Designing a nanobody against a DUF1508 protein

The target is a DUF1508 domain-containing protein from Rhodobacterales.

Target sequence: MTKTPIYKFRLGLITATIWENDNFYSVDMTRSYKNSEGQWQNTTSYSHADLLNLAKCAERAENWIARKSNVS

Starting nanobody, numbered sequentially along its chain: QVKLEESGGGLVQAGGSLRLSCAASGRTSIIDWMGWFRQTPGKERELVAAIWLDDGITHYADSVKGRFTISRDNAKSTVYLQMNSLKPEDTAVYYCAAFNFELLRHYWGPGTQVTVSS

Computed backbone of the complex, before any changes:
């Protein structure tokens, strides 16, 4: 099967999703916001207020992947 | 322990719409996300859409963005795939999937055929 999400976590408004591909992991990171209709949306545009959470999400995702790679 | 049952497949003309449903039963509390994969003969299953049941975050394949919408009804342990603007390229067997991240395990439905005629 093609890629599949295997883990997700959030720091503030930043959500990281870890994907398993055939022979590697990939990560997407999105910022959540609420549109004028009250619906949650995602963007890859980050405000100043979200940048430290974005960095922490990247670090945590790398750590998660490293542990999975060492166990297997 | 988790059983998935799809419905709503069938034959439709290009440009038309279908709505797929998938109901989960059994140990539904362990499900982290539900979604849909599709498969054509000679190709591997590809993820079409997924929704995380805790917060409703969605993922879509690029080929279906803007045309397909996944939604959930957690009270019924059910997800829906609204498929609009269907193309012949969308013809496939659509499999409901559920995933548990602690076990790193997928659960699969039996699949439903969607056929889009030109």
């Amino acid at each position: 099967m093609t890629k599949t999400p295997i883990y997700k976590f959030r720091l503030g408004l930043i959500t990281a999703t870890i994907w398993e591909n055939d022979n590697f992991y990939s990560v997407d990171m999105t910022r959540s916001y609420k549109n004028s209709e009250g619906q949650w949306q995602n963007t890859t545009s980050y405000s100043h207020a979200d940048l430290l959470n974005l960095a922490k999400c990247a670090e945590r995702a790398e750590n998660w992947i490293a542990r999975k790679s060492n166990v297997s | 322990q988790v059983k998935l049952e799809e419905s709503g497949g069938g034959l439709v003309q290009a440009g038309g719409s279908l709505r797929l449903s998938c109901a989960a039963s059994g140990r539904t509390s362990i499900i982290d996300w539900m979604g849909w994969f599709r498969q054509t003969p000679g190709k591997e299953r590809e993820l079409v859409a997924a929704i995380w049941l805790d917060d409703g975050i969605t993922h879509y394949a690029d080929s279906v963005k803007g045309r397909f919408t996944i939604s959930r009804d957690n009270a019924k342990s059910t997800v829906y795939l609204q498929m609009n603007s269907l193309k012949p390229e969308d013809t496939a067997v659509y499999y409901c999937a559920a995933f548990n991240f602690e076990l790193l395990r997928h659960y699969w439905g039996p699949g439903t055929q969607v056929t889009v005629s030109s």

The structures and the effect of every sequence change are computed, not measured.

Problem 1. Each trial builds on the working design, the best so far, initially the starting nanobody. Its Phe99, in CDR3, rests against target Ile6. Is predicted binding lower or higher after F99R?

Solution. Far lower. No reliable complex emerges. Arginine brings a charge beside a hydrocarbon side chain, probably a poor substitute for a nonpolar ring.

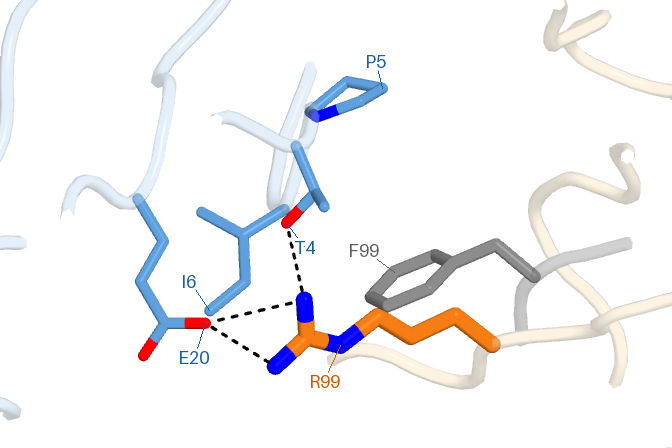
F99R near target Thr4, Pro5, Ile6 and Glu20, with the old side chain gray, the new one orange and target residues blue. The close-ups each come from a single predicted structure, whose polar contacts are dashed; the text follows the consensus of the predictions, so the two can differ.

Problem 2. F99P replaces the same ring beside target Ile6 with proline. Do the predictions make this variant a priority?

Solution. No; predicted binding falls sharply, and the nanobody cannot be placed with confidence. Proline has little reach and restricts the backbone, which may distort CDR3.

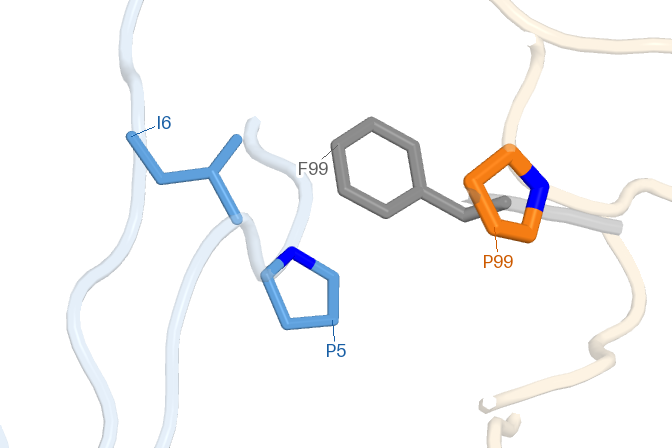
F99P laid onto the earlier design's pose, with target Pro5 and Ile6.

Problem 3. Binder Asp54, in CDR2, forms a salt bridge with target Lys8. Weaker or stronger in prediction: the binder with D54A?

Solution. Weaker. Ala54 makes no lasting contact, and framework residues Phe37, Glu44 and Arg45 lose some packing against target Met1 and Thr2. The missing charge pair is the likeliest cause.

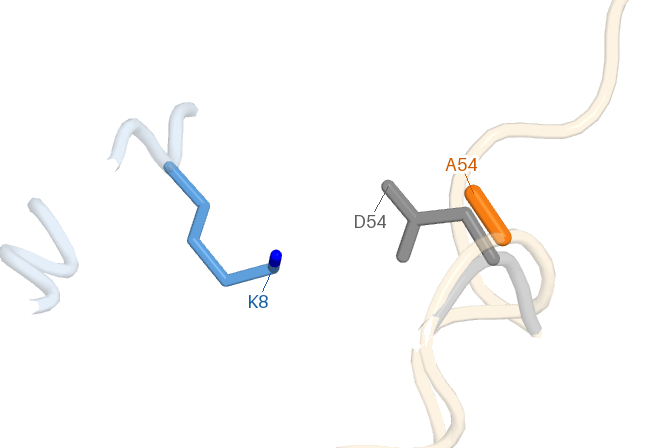
D54A with target Lys8.

Problem 4. In CDR3, Leu104 grazes target Ile6 and Lys68, while His106 touches target Met1 and Thr4 and hydrogen-bonds to the latter. Does L104V/H106A lower or raise predicted binding?

Solution. It lowers it greatly, leaving no dependable binding arrangement. Both side chains shrink, and alanine cannot supply histidine's hydrogen bond, but the blame cannot be divided between the swaps.

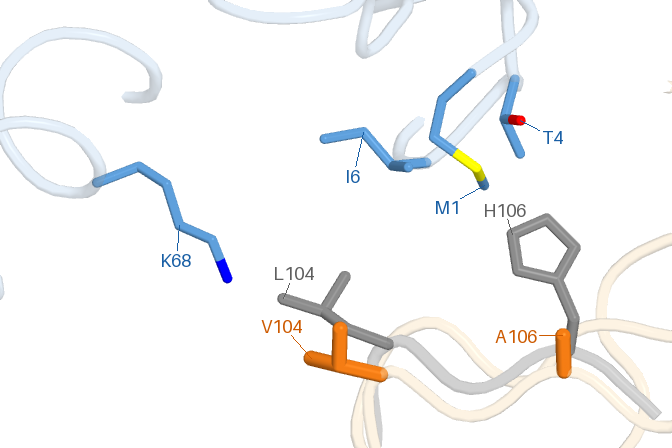
L104V/H106A with target Met1, Thr4, Ile6 and Lys68.

Problem 5. F99L exchanges the binder's ring against target Ile6 for a branched, nonpolar side chain. Should it be prioritized on predicted binding?

Solution. No; the drop is large, and the modelled complex is uncertain. Hydrophobicity alone seems insufficient here, so phenylalanine's size or flat shape may matter.

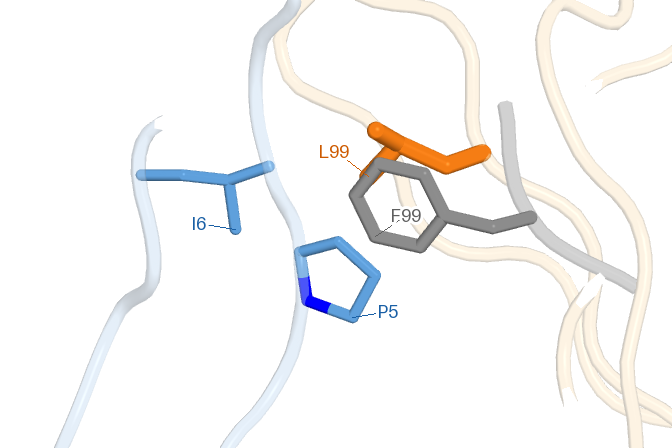
F99L with target Pro5 and Ile6.

Problem 6. Ile57, in CDR2, touches target Thr15, and binder Leu104 lightly brushes target Ile6 and Lys68. Is the binder with I57F/L104M expected to be weaker or stronger?

Solution. Stronger, and both swaps enter the working design. Phe57 keeps target Thr15 and also reaches Lys8 and Asn42, while Met104 settles against target Ile6 and Lys68. Some framework contacts with target Met1 and Thr2 disappear. A broader ring and a longer, flexible chain plausibly cover more surface, though neither swap can be credited alone.

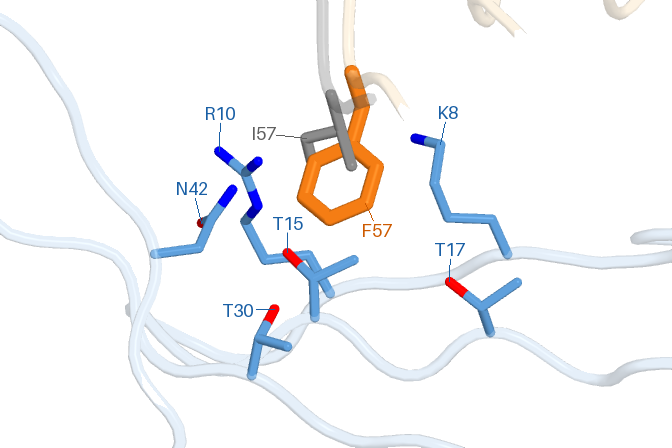
I57F with target Lys8, Arg10, Thr15, Thr17, Thr30 and Asn42.

Problem 7. Binder Phe99 now shares target Ile6 with binder Met104. In this setting, is computed binding lower or higher after F99L?

Solution. Lower. Leu99 still touches target Ile6, but Met104 no longer does. The ring may help organize its neighbor as well as making its own contact.

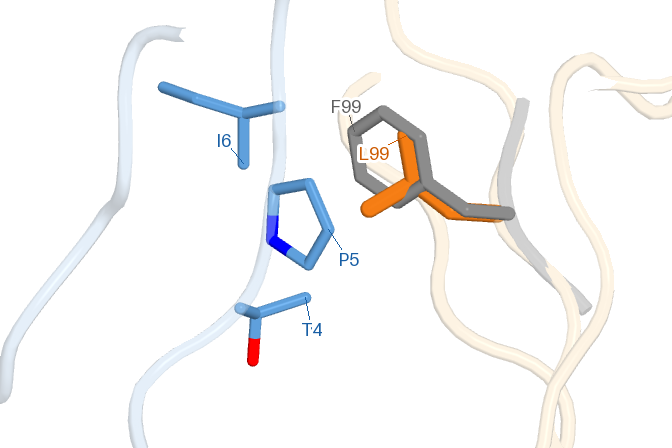
F99L with target Thr4, Pro5 and Ile6.

Problem 8. Asp55, in CDR2, also forms a salt bridge with target Lys8. Going by the predictions, should D55G be among the first variants made?

Solution. No; expected binding drops steeply, with no trustworthy placement on the target. Glycine removes a negative charge from a positive patch and may also loosen the loop.

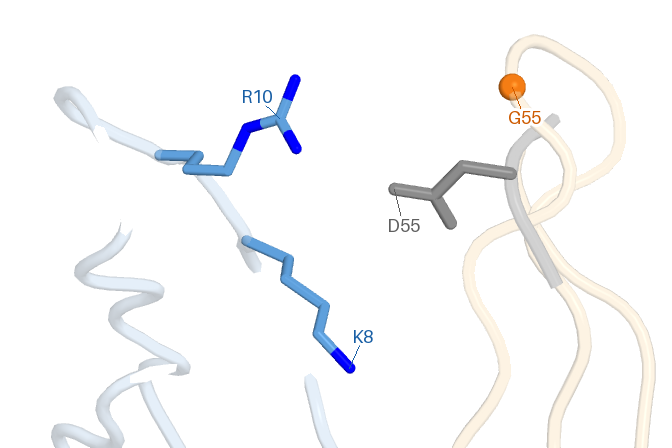
D55G with target Lys8 and Arg10.

Problem 9. Binder Phe99 and Met104 both lie against target Ile6, and Met104 also meets target Lys68. Weaker or stronger, as modelled: the binder with F99W/M104V?

Solution. Weaker. Trp99 lies against target Thr4 and Pro5 instead, hydrogen-bonding to the Pro5 backbone, and Val104 has no stable partner. Binder Trp33 gains contacts with target Ile6 and Lys8, but binder His106 loses its hydrogen bond to target Thr4. The new contacts apparently fail to repay the losses, and either swap could be responsible.

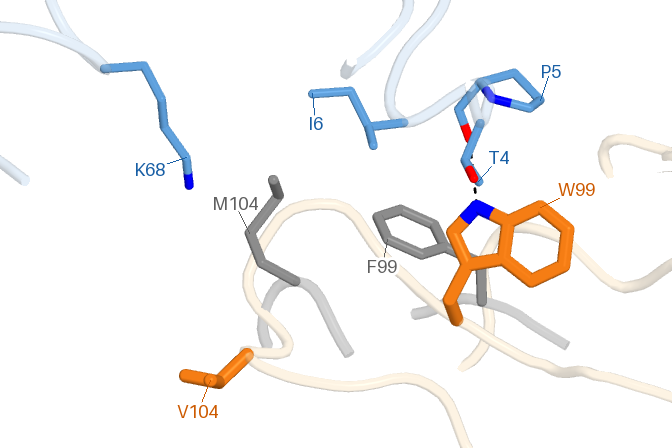
F99W/M104V with target Thr4, Pro5, Ile6 and Lys68.

Problem 10. Binder Phe57 spans target Lys8, Thr15 and Asn42, and binder Phe99 meets target Ile6. Is predicted binding lower or higher after F57D/F99V?

Solution. Much lower, with no credible complex. Aspartate might in principle pair with target Lys8, but the variant gives up both rings. Losing their packing is a likely cause, though their shares are unknown.

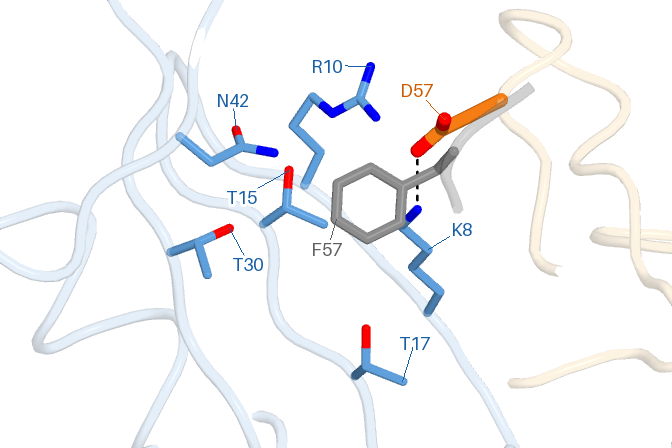
F57D with target Lys8, Arg10, Thr15, Thr17, Thr30 and Asn42.

Problem 11. F99M offers target Ile6 a flexible, nonpolar chain in place of the binder's ring. Does computed binding justify prioritizing it?

Solution. No; it falls a long way. Met99 keeps the contact with target Ile6 and binder Phe101 gains one, but Met104 loses its own. Binder His59 also leaves target Pro5, and binder Arg45 loses a backbone hydrogen bond to target Thr2. As with leucine, merely touching Ile6 seems not to replace the ring's shape.

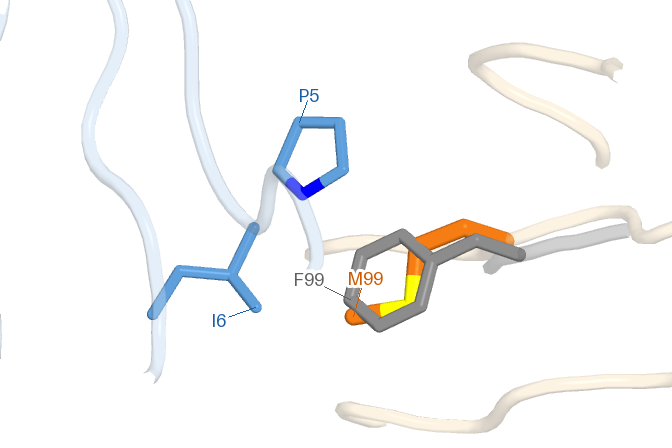
F99M with target Pro5 and Ile6.

Problem 12. Leu103, in CDR3, has no persistent contact with the target. Is the binder with L103E predicted to be weaker or stronger?

Solution. Stronger, so Glu103 joins the working design. It has no persistent contact either. Elsewhere, binder Phe37 and His106 gain packing against target Met1, and binder Arg45's hydrogen bond to target Thr2 becomes backbone to backbone. Glutamate may suit an exposed position better than leucine, but the contacts offer no direct explanation.

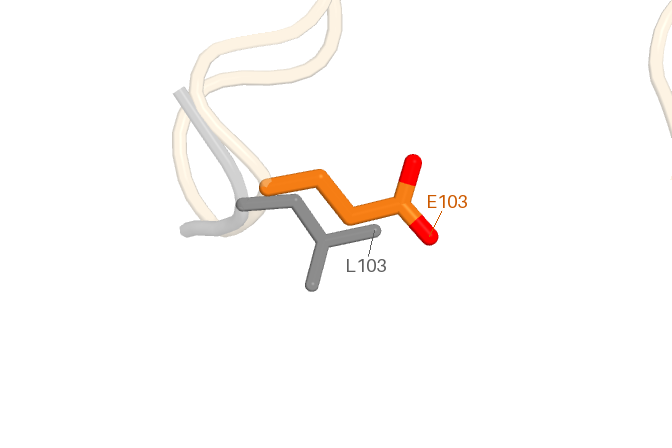
L103E, with no target residue close enough to be drawn.

Problem 13. Trp52, in CDR2, lies against target Tyr7 and Lys8. Is modelled binding lower or higher after W52A?

Solution. Far lower, and the nanobody finds no convincing position. A methyl group probably cannot replace the broad surface that tryptophan offers to tyrosine and to lysine's hydrocarbon stem.

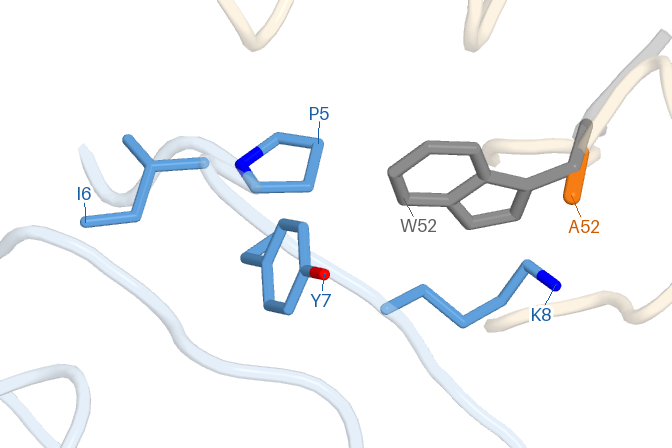
W52A with target Pro5, Ile6, Tyr7 and Lys8.

Problem 14. F57W enlarges the binder ring that touches target Lys8, Thr15 and Asn42. Do the predictions favor making this variant?

Solution. No; expected binding falls heavily. Trp57 retains only Asn42. Binder Trp52 trades target Tyr7 for Pro5 and Thr17, and framework contacts with target Met1 and Thr2 are lost. The larger ring appears to fit poorly and shift the surrounding interface.

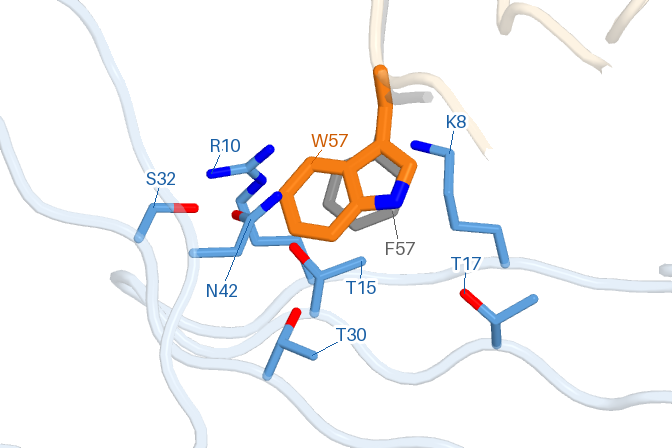
F57W with target Lys8, Arg10, Thr15, Thr17, Thr30, Ser32 and Asn42.

Problem 15. His59, in CDR2, touches target Pro5, Thr17 and Trp19. Weaker or stronger in prediction: the binder with H59I?

Solution. Weaker. Ile59 keeps Pro5 and Trp19 but loses Thr17. Binder Thr58 gains a backbone hydrogen bond to target Asn42, while binder Phe37 and His106 lose target Met1. Histidine's flat, polar ring may suit this partly polar surface better than a branched hydrocarbon.

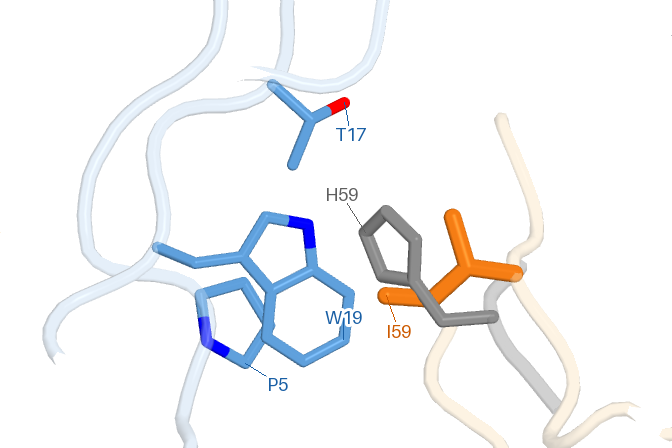
H59I with target Pro5, Thr17 and Trp19.

Problem 16. Binder His59 contacts target Pro5, Thr17 and Trp19, and binder Phe99 contacts target Ile6. Does H59L/F99I lower or raise computed binding?

Solution. It lowers it sharply, and the complex becomes unreliable. The pair cannot be separated, but the result agrees with earlier losses when either ring gave way to an aliphatic side chain.

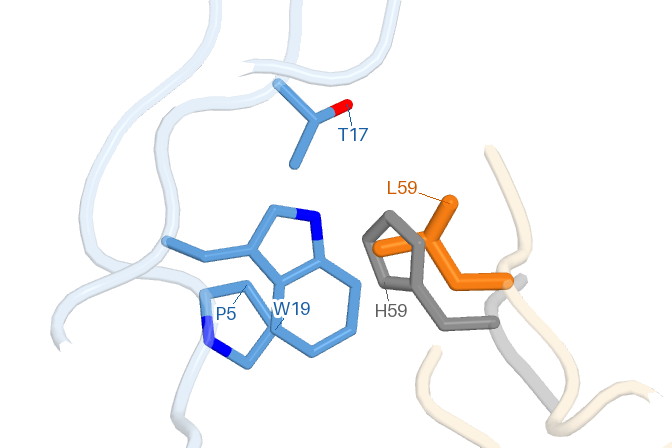
H59L with target Pro5, Thr17 and Trp19.

Problem 17. Phe101, in CDR3, rests against target Tyr7 and Trp64. Should F101T be prioritized on predicted binding?

Solution. Yes; predicted binding rises, and Thr101 enters the working design. It gives up target Trp64, keeps Tyr7 and hydrogen-bonds to the backbone of Ile6. Framework residues Glu44, Arg45 and Glu46 gain packing against target Met1 or Thr2. A small side chain with a hydroxyl may suit this strand's backbone and let the nanobody seat better.

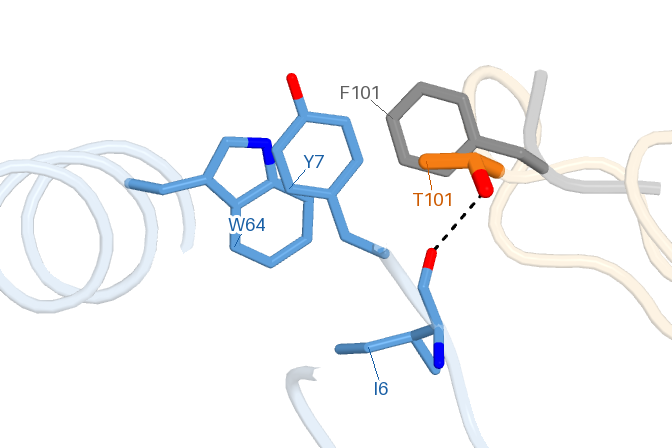
F101T with target Ile6, Tyr7 and Trp64.

Problem 18. Ala50, in CDR2, only just reaches target Pro5. Is the binder with A50T expected to be weaker or stronger?

Solution. Weaker. Thr50 makes fuller contact with target Pro5, but binder Arg45 loses its packing against target Met1 and its backbone hydrogen bond to Thr2, and binder Glu46 leaves Thr2. The added bulk may nudge the target's N-terminus off the framework.

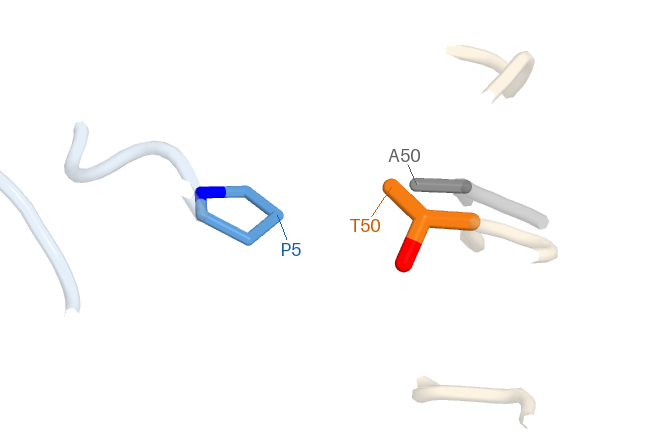
A50T with target Pro5.

Problem 19. Binder Phe99 still rests against target Ile6, now with Thr101 and Glu103 nearby in CDR3. Is predicted binding lower or higher after F99P?

Solution. Far lower, again without a reliable complex. The intervening swaps apparently do not make up for losing the ring and constraining the backbone.

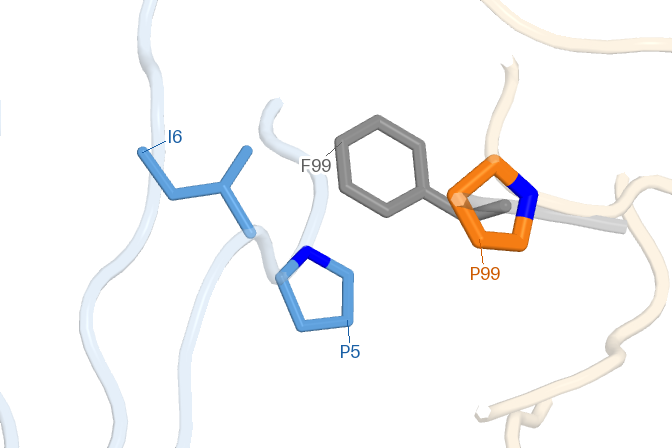
F99P laid onto the earlier design's pose, with target Pro5 and Ile6.

The best design overall carries I57F/F101T/L103E/L104M. Its modelled interface is confident, and it is predicted to bind far better than the starting nanobody.

Final sequence: QVKLEESGGGLVQAGGSLRLSCAASGRTSIIDWMGWFRQTPGKERELVAAIWLDDGFTHYADSVKGRFTISRDNAKSTVYLQMNSLKPEDTAVYYCAAFNTEEMRHYWGPGTQVTVSS

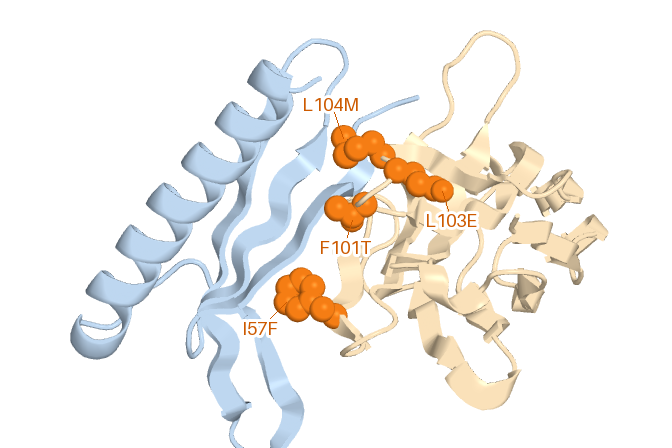
The whole final complex, with the target pale blue, the binder pale orange and side chains that differ from the start shown as orange spheres.

The predictions favor a binder that follows the target from Met1 to Lys8 and extends onto Thr15, Thr17 and Trp19. Around target Tyr7, Lys8 and Arg10, they favor the broad ring of binder Trp52 and the negative charges of Asp54 and Asp55. Phenylalanine is preferred at binder position 57, and histidine at 59. Target Ile6 is best served by binder Phe99, with a small hydrogen-bonding threonine at 101 for its backbone. Binder Met104 also covers it, although that swap's benefit is known only together with Phe57. Binder position 103 does better with glutamate than leucine, despite lacking steady contact.

The models also favor keeping binder His106 and the framework against the target's N-terminus, and binder Trp33 against target Pro5. They argue against replacing Phe99, removing either aspartate, stripping the ring from position 52 or 59, and enlarging Ala50 to threonine or Phe57 to tryptophan. Added bulk helps only where it seems to fit without displacing the rest of the interface.